Q: The target is a DUF2750 domain-containing protein from Aeromonadales.

Target sequence: MSDSHQQDYQRFLDEVTANHVMWGVRFGEEWVVCDSSEFEDTEVMPVWSTEAEAKAQCIDEWAEYIPFEISLAEFLEVWVEDMSEDGVRIGPNWDEDLDGVELDVLELVKALA

Starting minibinder sequence: SPKIKSMNAGGVGESLPDIILKLARKLLKEAEEIAKNNPGDTEMIRDLIETAEALIILWEKVKAAEQ

Structure prediction before any mutation:
């Protein structure tokens, strides 16, 4: 894990706890997930602390995708349980090459404090 | 390549502080059940308790910001 990726992750935590919102990338009614770099048969959902960063990913093969808001309340009430049940990990504030910290969703919840 | 997963878009009827506390209580209850049924799973029990403690800290931050 590089220092820049750790800084991006810390910024995600700071901004989400301040603003109570994050953004994913969505096509139609379905959200983007990527393959995990750490585990086989494991998916990672990238999320960003700003709409602009999520929007910046909507290029090339993702040009038809749209940034979409997930409130912190919705994340904690619905997403944490659903992602945990399905074994989906989370990727906060990944860079333009989709590189960044990858972690279990409950680890992210713990870190939000 | 991206794999799309559909999530329900149901509305949230509870406040953020209430949802935080609800999750913290759920995790503590899960830790209690594991402690009763599988007491040797000390790392899992500890992780759930620590996550619930973090949620209480988050709750305090959110409540302070509402003032």
């Amino acid at each position: 894990m590089s220092d820049s990726h750790q800084q991006d992750y810390q910024r995600f935590l700071d901004e989400v706890t301040a603003n109570h919102v994050m953004w994913g990338v969505r096509f139609g009614e379905e959200w983007v997930v990527c393959d995990s770099s750490e585990f086989e048969d494991t998916e990672v959902m990238p999320v960003w602390s700003t709409e602009a960063e999520a929007k910046a990913q909507c290029i090339d093969e993702w040009a038809e995708y749209i940034p979409f808001e997930i409130s912190l309340a919705e994340f904690l009430e619905v997403w944490v349980e659903d992602m945990s049940e399905d074994g989906v990990r989370i990727g906060p504030n990944w860079d333009e090459d989709l590189d960044g910290v990858e972690l279990d969703v409950l680890e992210l919840v713990k870190a939000l404090a | 390549s991206p794999k799309i997963k559909s999530m329900n878009a149901g509305g949230v009827g509870e406040s953020l502080p209430d949802i935080i506390l609800k999750l913290a209580r759920k995790l503590l209850k899960e830790a209690e059940e594991i402690a009763k049924n599988n007491p040797g799973d000390t790392e899992m029990i500890r992780d759930l308790i620590e996550t619930a403690e973090a949620l209480i800290i988050l709750w305090e931050k959110v409540k302070a910001a509402e003032q």

A: All structures and binding outcomes here are predicted by computer, not measured.

Q: What does K3Y/L23N do to the starting design?

A: It is predicted to diminish binding sharply, so the start remains the template. In the binder's opening loop, Tyr3 still touches target Val33 but loses the backbone hydrogen bond that Lys3 makes there. In the first helix, Leu23 rests against target Leu76, whereas polar Asn23 only grazes it, and binder Leu16 loses target His20 and Leu72. Weaker hydrophobic packing is a plausible cause, though either replacement could contribute.

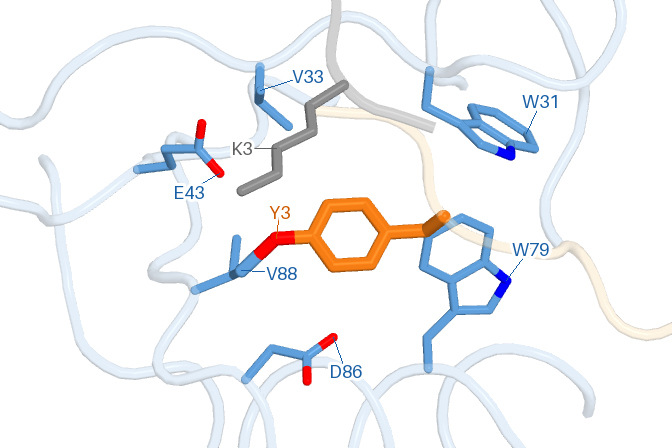
K3Y near target Trp31, Val33 and Trp79, with the old binder overlaid on the new pose, the old side chain gray, the new one orange and target residues blue. These views use one predicted model apiece and draw its polar contacts as dashes; some don't hold up in repeat predictions, and the text doesn't count them.

Q: What about I4L/K26R?

A: Predicted binding is about the same, and the template stays. In the binder's short strand, Leu4 keeps the contacts of Ile4 with target Glu30 and Tyr65, while trading Trp31 for Phe27 and Val32. In the first helix, Arg26 preserves the salt bridge from Lys26 to target Glu81. Both replacements conserve the chemistry of their positions.

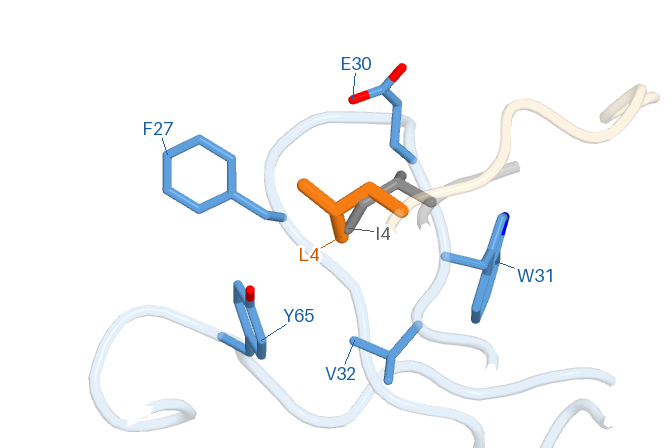
I4L among target Phe27, Glu30, Trp31, Val32 and Tyr65.

Q: How does K5Y/L23E fare?

A: This pair is predicted to boost binding and becomes the template. In the strand, Lys5 makes a backbone hydrogen bond with target Trp31, while Tyr5 only brushes that region and target Trp79. Glu23 retains the contact with target Leu76 and adds Glu77. Leu76 also gains binder Leu55 as a partner but loses Ile19. These contacts do not readily explain the gain.

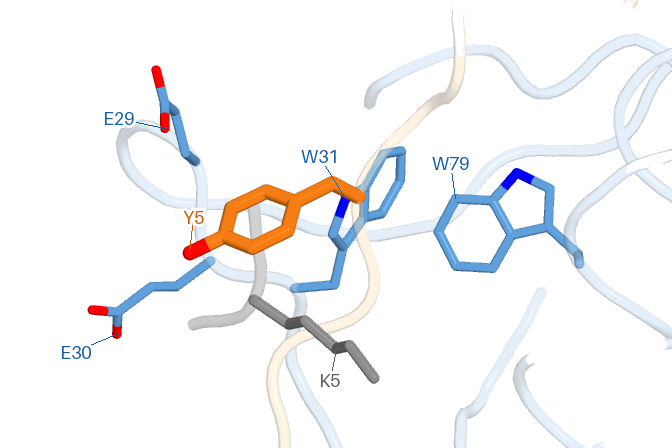
K5Y near target Glu29, Glu30, Trp31 and Trp79, with the old binder overlaid on the new pose.

Q: What follows from E23H/D47N?

A: A large drop in binding is predicted, and neither is kept. His23 touches target Leu76 and Glu77, as Glu23 does, and adds a hydrogen bond to the Leu76 backbone. In the binder's second helix, neutral Asn47 turns the salt bridge from Asp47 to target Lys110 into a hydrogen bond. Such modest changes leave the size of the drop unexplained.

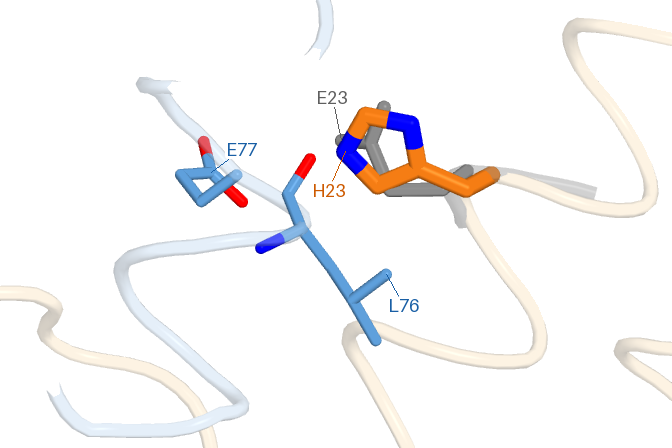
E23H beside target Leu76 and Glu77.

Q: And K3L/T51Y?

A: The prediction is diminished binding, so the template holds. Lys3 has no steady contact in this template, and Leu3 only skims target Trp31 and Val33. In the second helix, Thr51 sits against target Val109 and Lys110, while the larger Tyr51 meets Leu106 and Lys110. Binder Asp47 loses its salt bridge, and binder Leu55 loses target Leu76. The ring may disturb the seating of this helix, but its effect is not isolated.

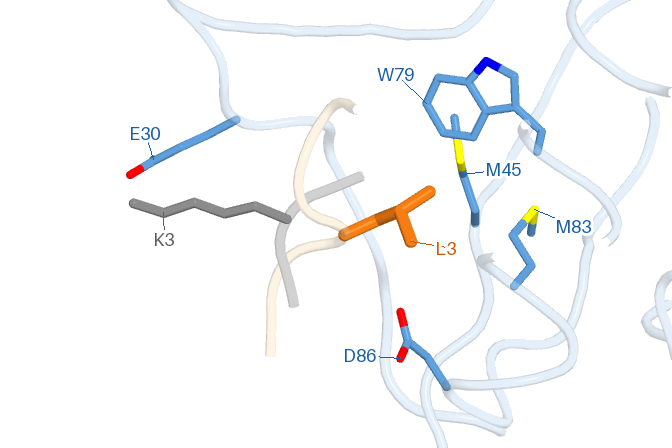
K3L with target Glu30, Met45, Trp79, Met83 and Asp86.

Q: What happens with S1N/I19F?

A: Binding is predicted to diminish greatly, and both are discarded. At the binder's tip, Ser1 has no steady partner and Asn1 hardly reaches target Val33. In the first helix, Ile19 lies against target Ala73 and Glu77, but Phe19 keeps only Glu77. The binder shifts, and its Leu16 leaves target His20 and Leu72. This suggests that the ring is too bulky here.

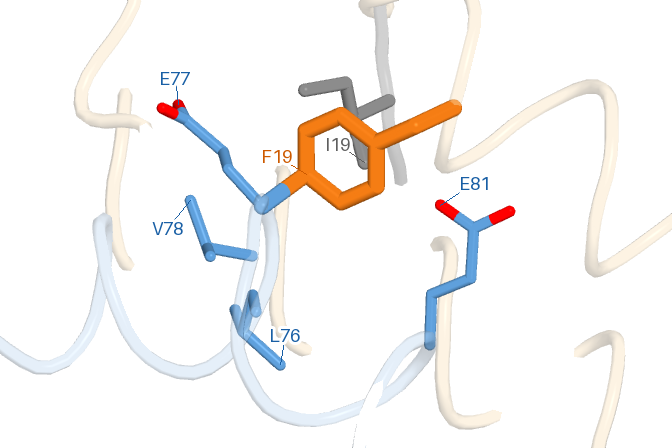
I19F near target Leu76, Glu77, Val78 and Glu81, with the old binder overlaid on the new pose.

Q: What does the single replacement K3D do?

A: It leaves predicted binding essentially unchanged and is not adopted. Unlike the unengaged Lys3, Asp3 touches target Val33 and forms a backbone hydrogen bond with it. It also brings negative charge near target Asp35 and Glu43, so attraction and repulsion may cancel.

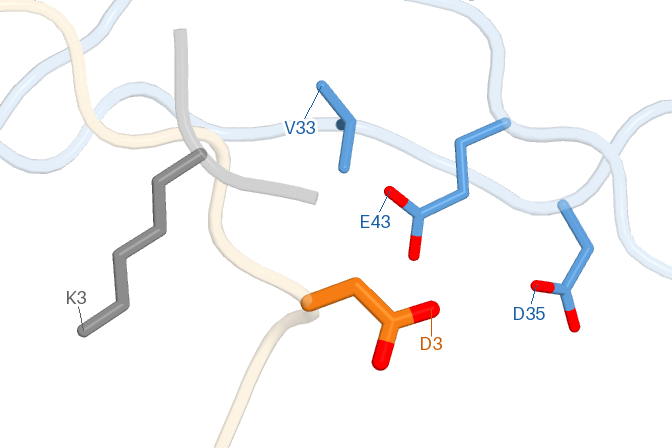
K3D beside target Val33, Asp35 and Glu43, with the old binder overlaid on the new pose.

Q: How about Y5I/I19V?

A: The template stays, with no real change in predicted binding. Where Tyr5 makes glancing contacts, Ile5 lies against target Trp31 and Val33 and bonds to the Trp31 backbone, as suits a residue that favors strands. Val19 keeps the hold of Ile19 on target Ala73 and Glu77, so a smaller branched side chain appears to suffice.

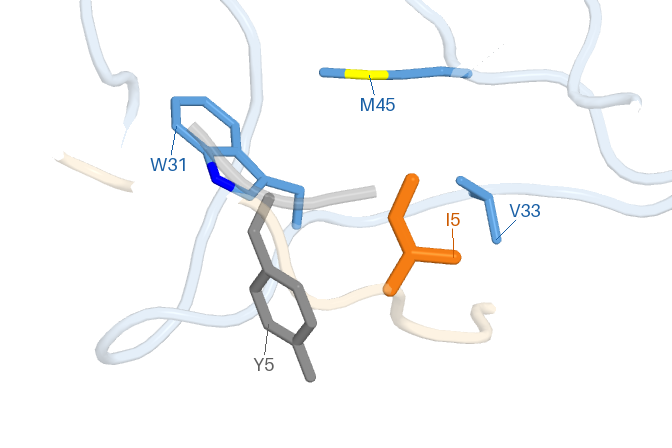
Y5I near target Trp31, Val33 and Met45, with the old binder overlaid on the new pose.

Q: What comes of K3I/E50I?

A: This step is predicted to be neutral and is not carried forward. Ile3 gains a backbone hydrogen bond with target Trp31 and contacts with Val33 and Glu43. In the second helix, Glu50 forms a salt bridge with target Lys110, while Ile50 simply leans on it. The long carbon stem of lysine can accept a hydrophobic neighbor, which may offset the lost charge pair.

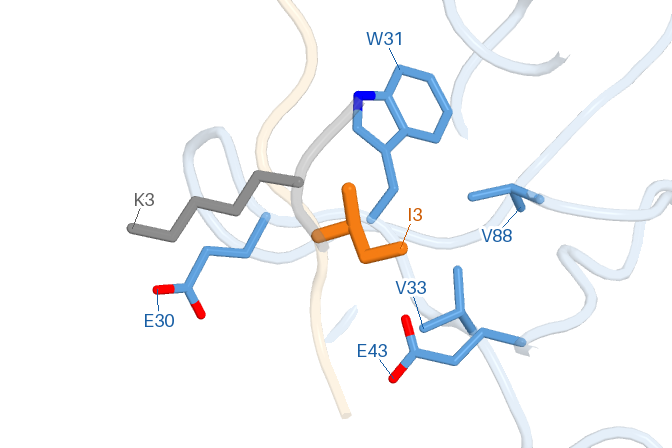
K3I among target Glu30, Trp31, Val33, Glu43 and Val88.

Q: What is the effect of K26R/E30K?

A: A boost in binding is predicted, making this the new template. Arg26 keeps the salt bridge to target Glu81 and now also lies against that residue. Binder position 30, also in the first helix, has no steady contact as either glutamate or lysine, and binder Glu23 loosens from target Leu76 and Glu77. Since K26R brings no predicted gain alongside I4L, the charge reversal may help at a distance on this acidic target, but that is an inference.

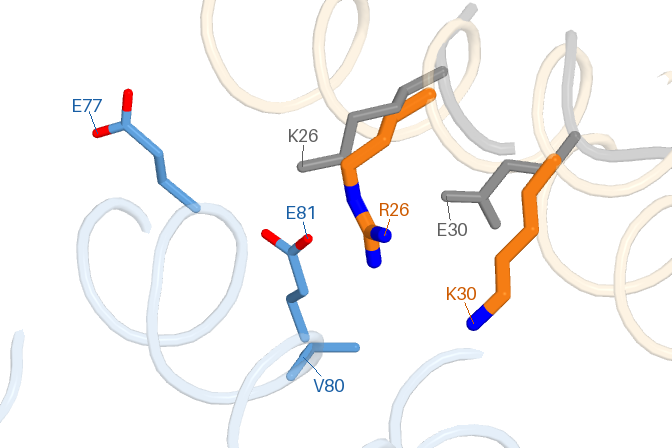
K26R/E30K with target Glu77, Val80 and Glu81.

Q: And L58V?

A: Predicted binding scarcely moves, so Leu58 stays. In the second helix, Leu58 only grazes target Leu76, Leu112 and Ala113, while Val58 settles against the latter two. Elsewhere, binder Thr51 gains target Leu106 and binder Val12 loses target Glu74. Either hydrophobic residue seems acceptable.

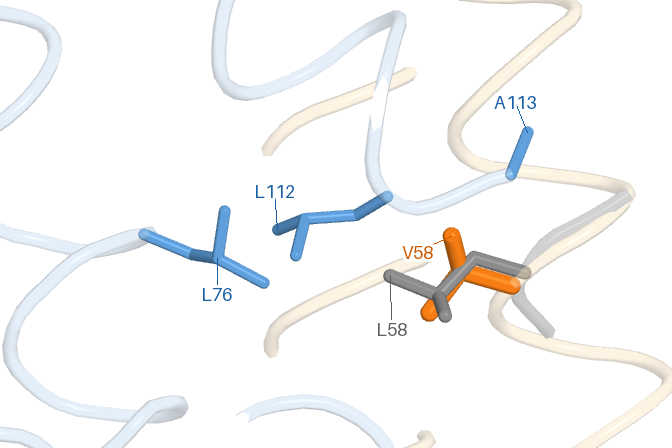
L58V near target Leu76, Leu112 and Ala113.

Q: What does P2L/M7K do?

A: It makes little difference to predicted binding, and the template is unchanged. These loop positions flank the binder's strand. Leu2 meets target Trp62 and Tyr65 just as Pro2 does. Lys7 keeps the contacts of Met7 with target Trp31, Val78, Trp79 and Asp82, adding a backbone hydrogen bond to Glu29 and a salt bridge to Asp82. Its long chain can apparently stand in for methionine, with no net reward for the extra bonds.

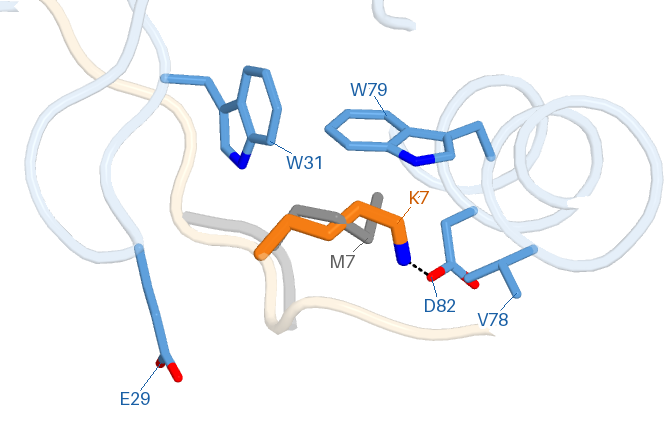
M7K among target Glu29, Trp31, Val78, Trp79 and Asp82.

Q: How does D47K/A54E turn out?

A: It is predicted to diminish binding severely and is dropped. In the template's second helix, Asp47 pairs with target Lys110 close to Glu107, and Ala54 sits against Lys110. The variant cannot be placed reliably, so its contacts are unknown. Lys47 might repel Lys110, or Glu54 might crowd a space suited to alanine.

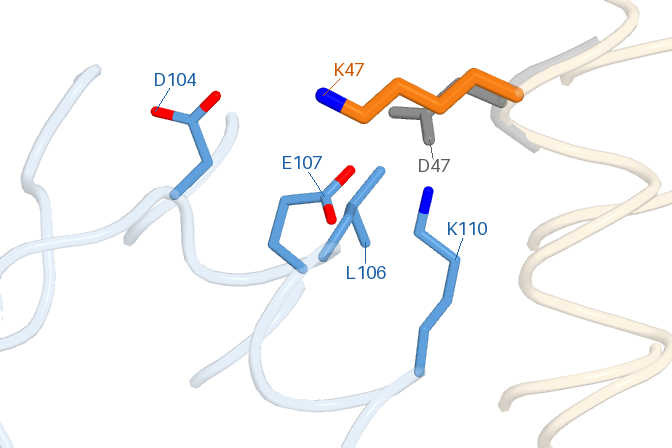
D47K near target Asp104, Leu106, Glu107 and Lys110, with the variant overlaid on the earlier design's pose.

Q: What about K3Y/M7Q?

A: Binding is predicted to hold level, and neither is adopted. In this template, Lys3 engages target Val33 and Asp35, whereas Tyr3 moves to Trp79, Asp82, Met83 and Val88. Gln7 loses the steady contacts of Met7, and as the binder shifts, its Pro2 leaves target Trp62 and Tyr65. The tyrosine may compensate by covering part of the surface that Met7 vacates. Its tolerance here casts suspicion on Asn23 in the first step, although the templates differ.

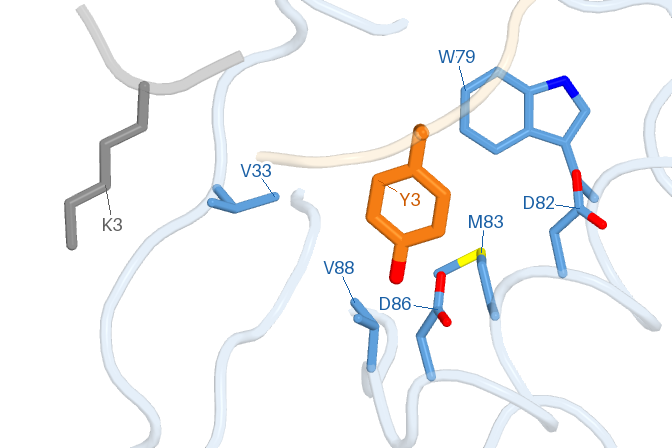
K3Y with target Val33, Trp79, Asp82, Met83 and Val88, with the old binder overlaid on the new pose.

Q: What does E23L do on its own?

A: Restoring the leucine is predicted to boost binding, and this becomes the template. Glu23 only skims target Leu76 and Val80, but Leu23 rests against Leu76 and Glu81, and binder Ile19 regains Leu76. The likely benefit is better hydrophobic packing, with one less negative charge beside an acidic helix. It also hints that Tyr5 supplies the earlier gain from K5Y/L23E.

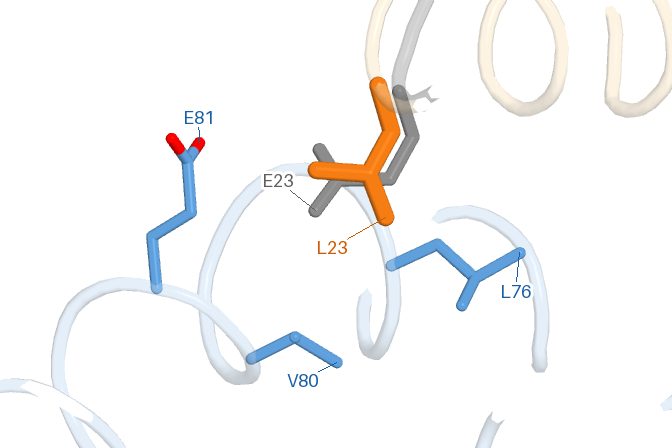
E23L beside target Leu76, Val80 and Glu81.

Q: And D47L?

A: No appreciable change in binding is predicted, so Asp47 stays. Leu47 gives up the salt bridge with target Lys110, but it removes the like-charge encounter with Glu107 and touches both Leu106 and Glu107. The bridge thus appears replaceable, and its loss alone may not explain the predicted drops with D47N/E23H and D47K/A54E.

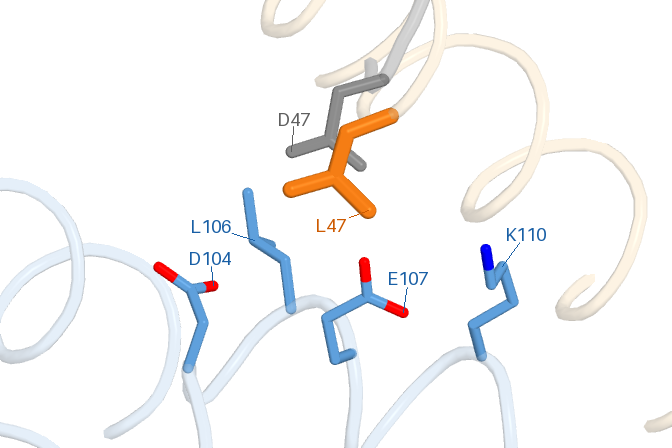
D47L among target Asp104, Leu106, Glu107 and Lys110.

Q: What results from N8V/L23F?

A: The pair is predicted to diminish binding and is set aside. In the loop after the strand, Asn8 brushes target Glu29 and Val78, and Val8 brushes only Glu29. Phe23 keeps target Leu76 but trades Glu81 for Val80, while binder Glu50 loses its salt bridge to target Lys110. The rigid ring may fit less well than leucine, though Val8 could share the cost.

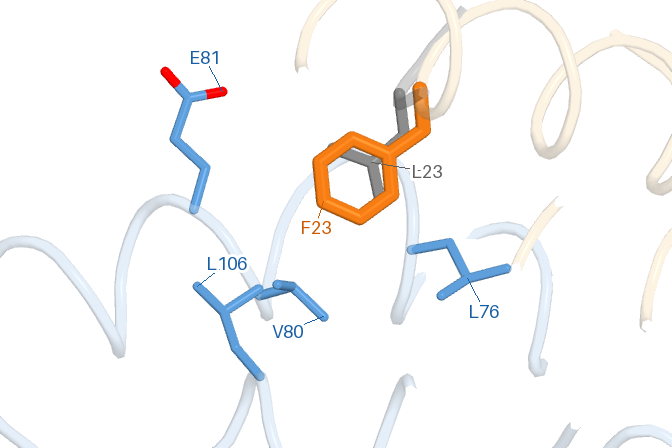
L23F near target Leu76, Val80, Glu81 and Leu106.

Q: How does L23I/L48T compare?

A: Predicted binding diminishes steeply, and the template stands. Ile23 keeps target Leu76 but not Glu81. In the second helix, Leu48 grazes target Leu106, while Thr48 has no steady partner. Binder Ile19 loses target Leu76, and binder Thr51 loses target Lys110. Both new side chains branch next to the backbone, which suits helices less well than leucine and may unsettle their packing.

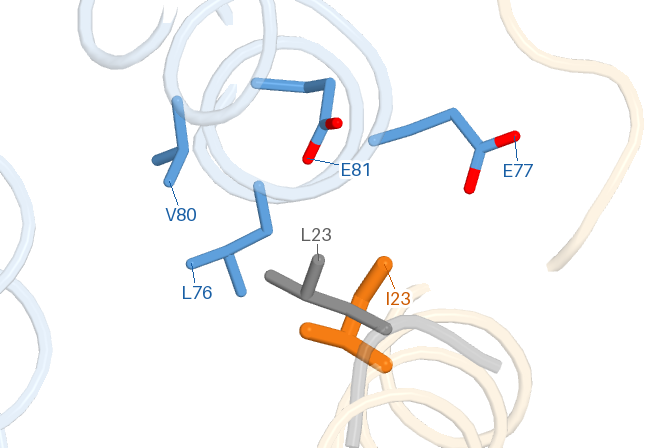
L23I beside target Leu76, Glu77, Val80 and Glu81.

Q: Which design is best overall?

A: The template from the E23L step is predicted to bind far better than the start. It carries K5Y/K26R/E30K, with the original Leu23 restored.

Final sequence: SPKIYSMNAGGVGESLPDIILKLARRLLKKAEEIAKNNPGDTEMIRDLIETAEALIILWEKVKAAEQ

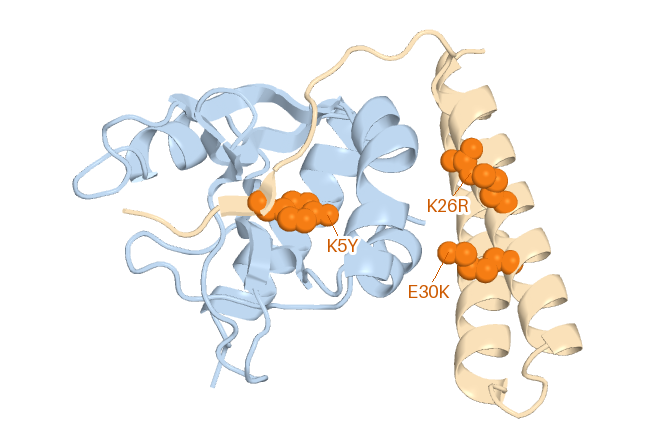
The whole final complex, with the target pale blue, the binder pale orange and side chains that differ from the start as orange spheres.

Q: What does this target want from a binder?

A: The predictions favor a short strand that pairs with the target backbone at Trp31 and Val33. In the final design, binder Tyr5 lies against target Trp79, Met83 and Val88 and hydrogen-bonds to Asp86, while binder Met7 covers Val78 and Trp79. Position 3 accepts varied chemistry.

On the first helix, they favor aliphatic side chains facing target Leu72, Ala73 and Leu76: Leu16, isoleucine or valine at 19, and especially Leu23. Positive Lys22 and Arg26 complement target Glu77 and Glu81, and lysine at binder position 30 may help from afar.

On the second helix, compact Thr51 and Ala54 meet target Lys110, and Leu55 meets target Leu76 and Val109. The salt bridges from binder positions 47 and 50 can each give way to hydrophobic contact.

The predictions argue against glutamate at binder position 23. They also caution against asparagine, histidine, phenylalanine or isoleucine there, rings at 19 or 51, and Lys47 with Glu54, although each of these warnings rests on paired replacements.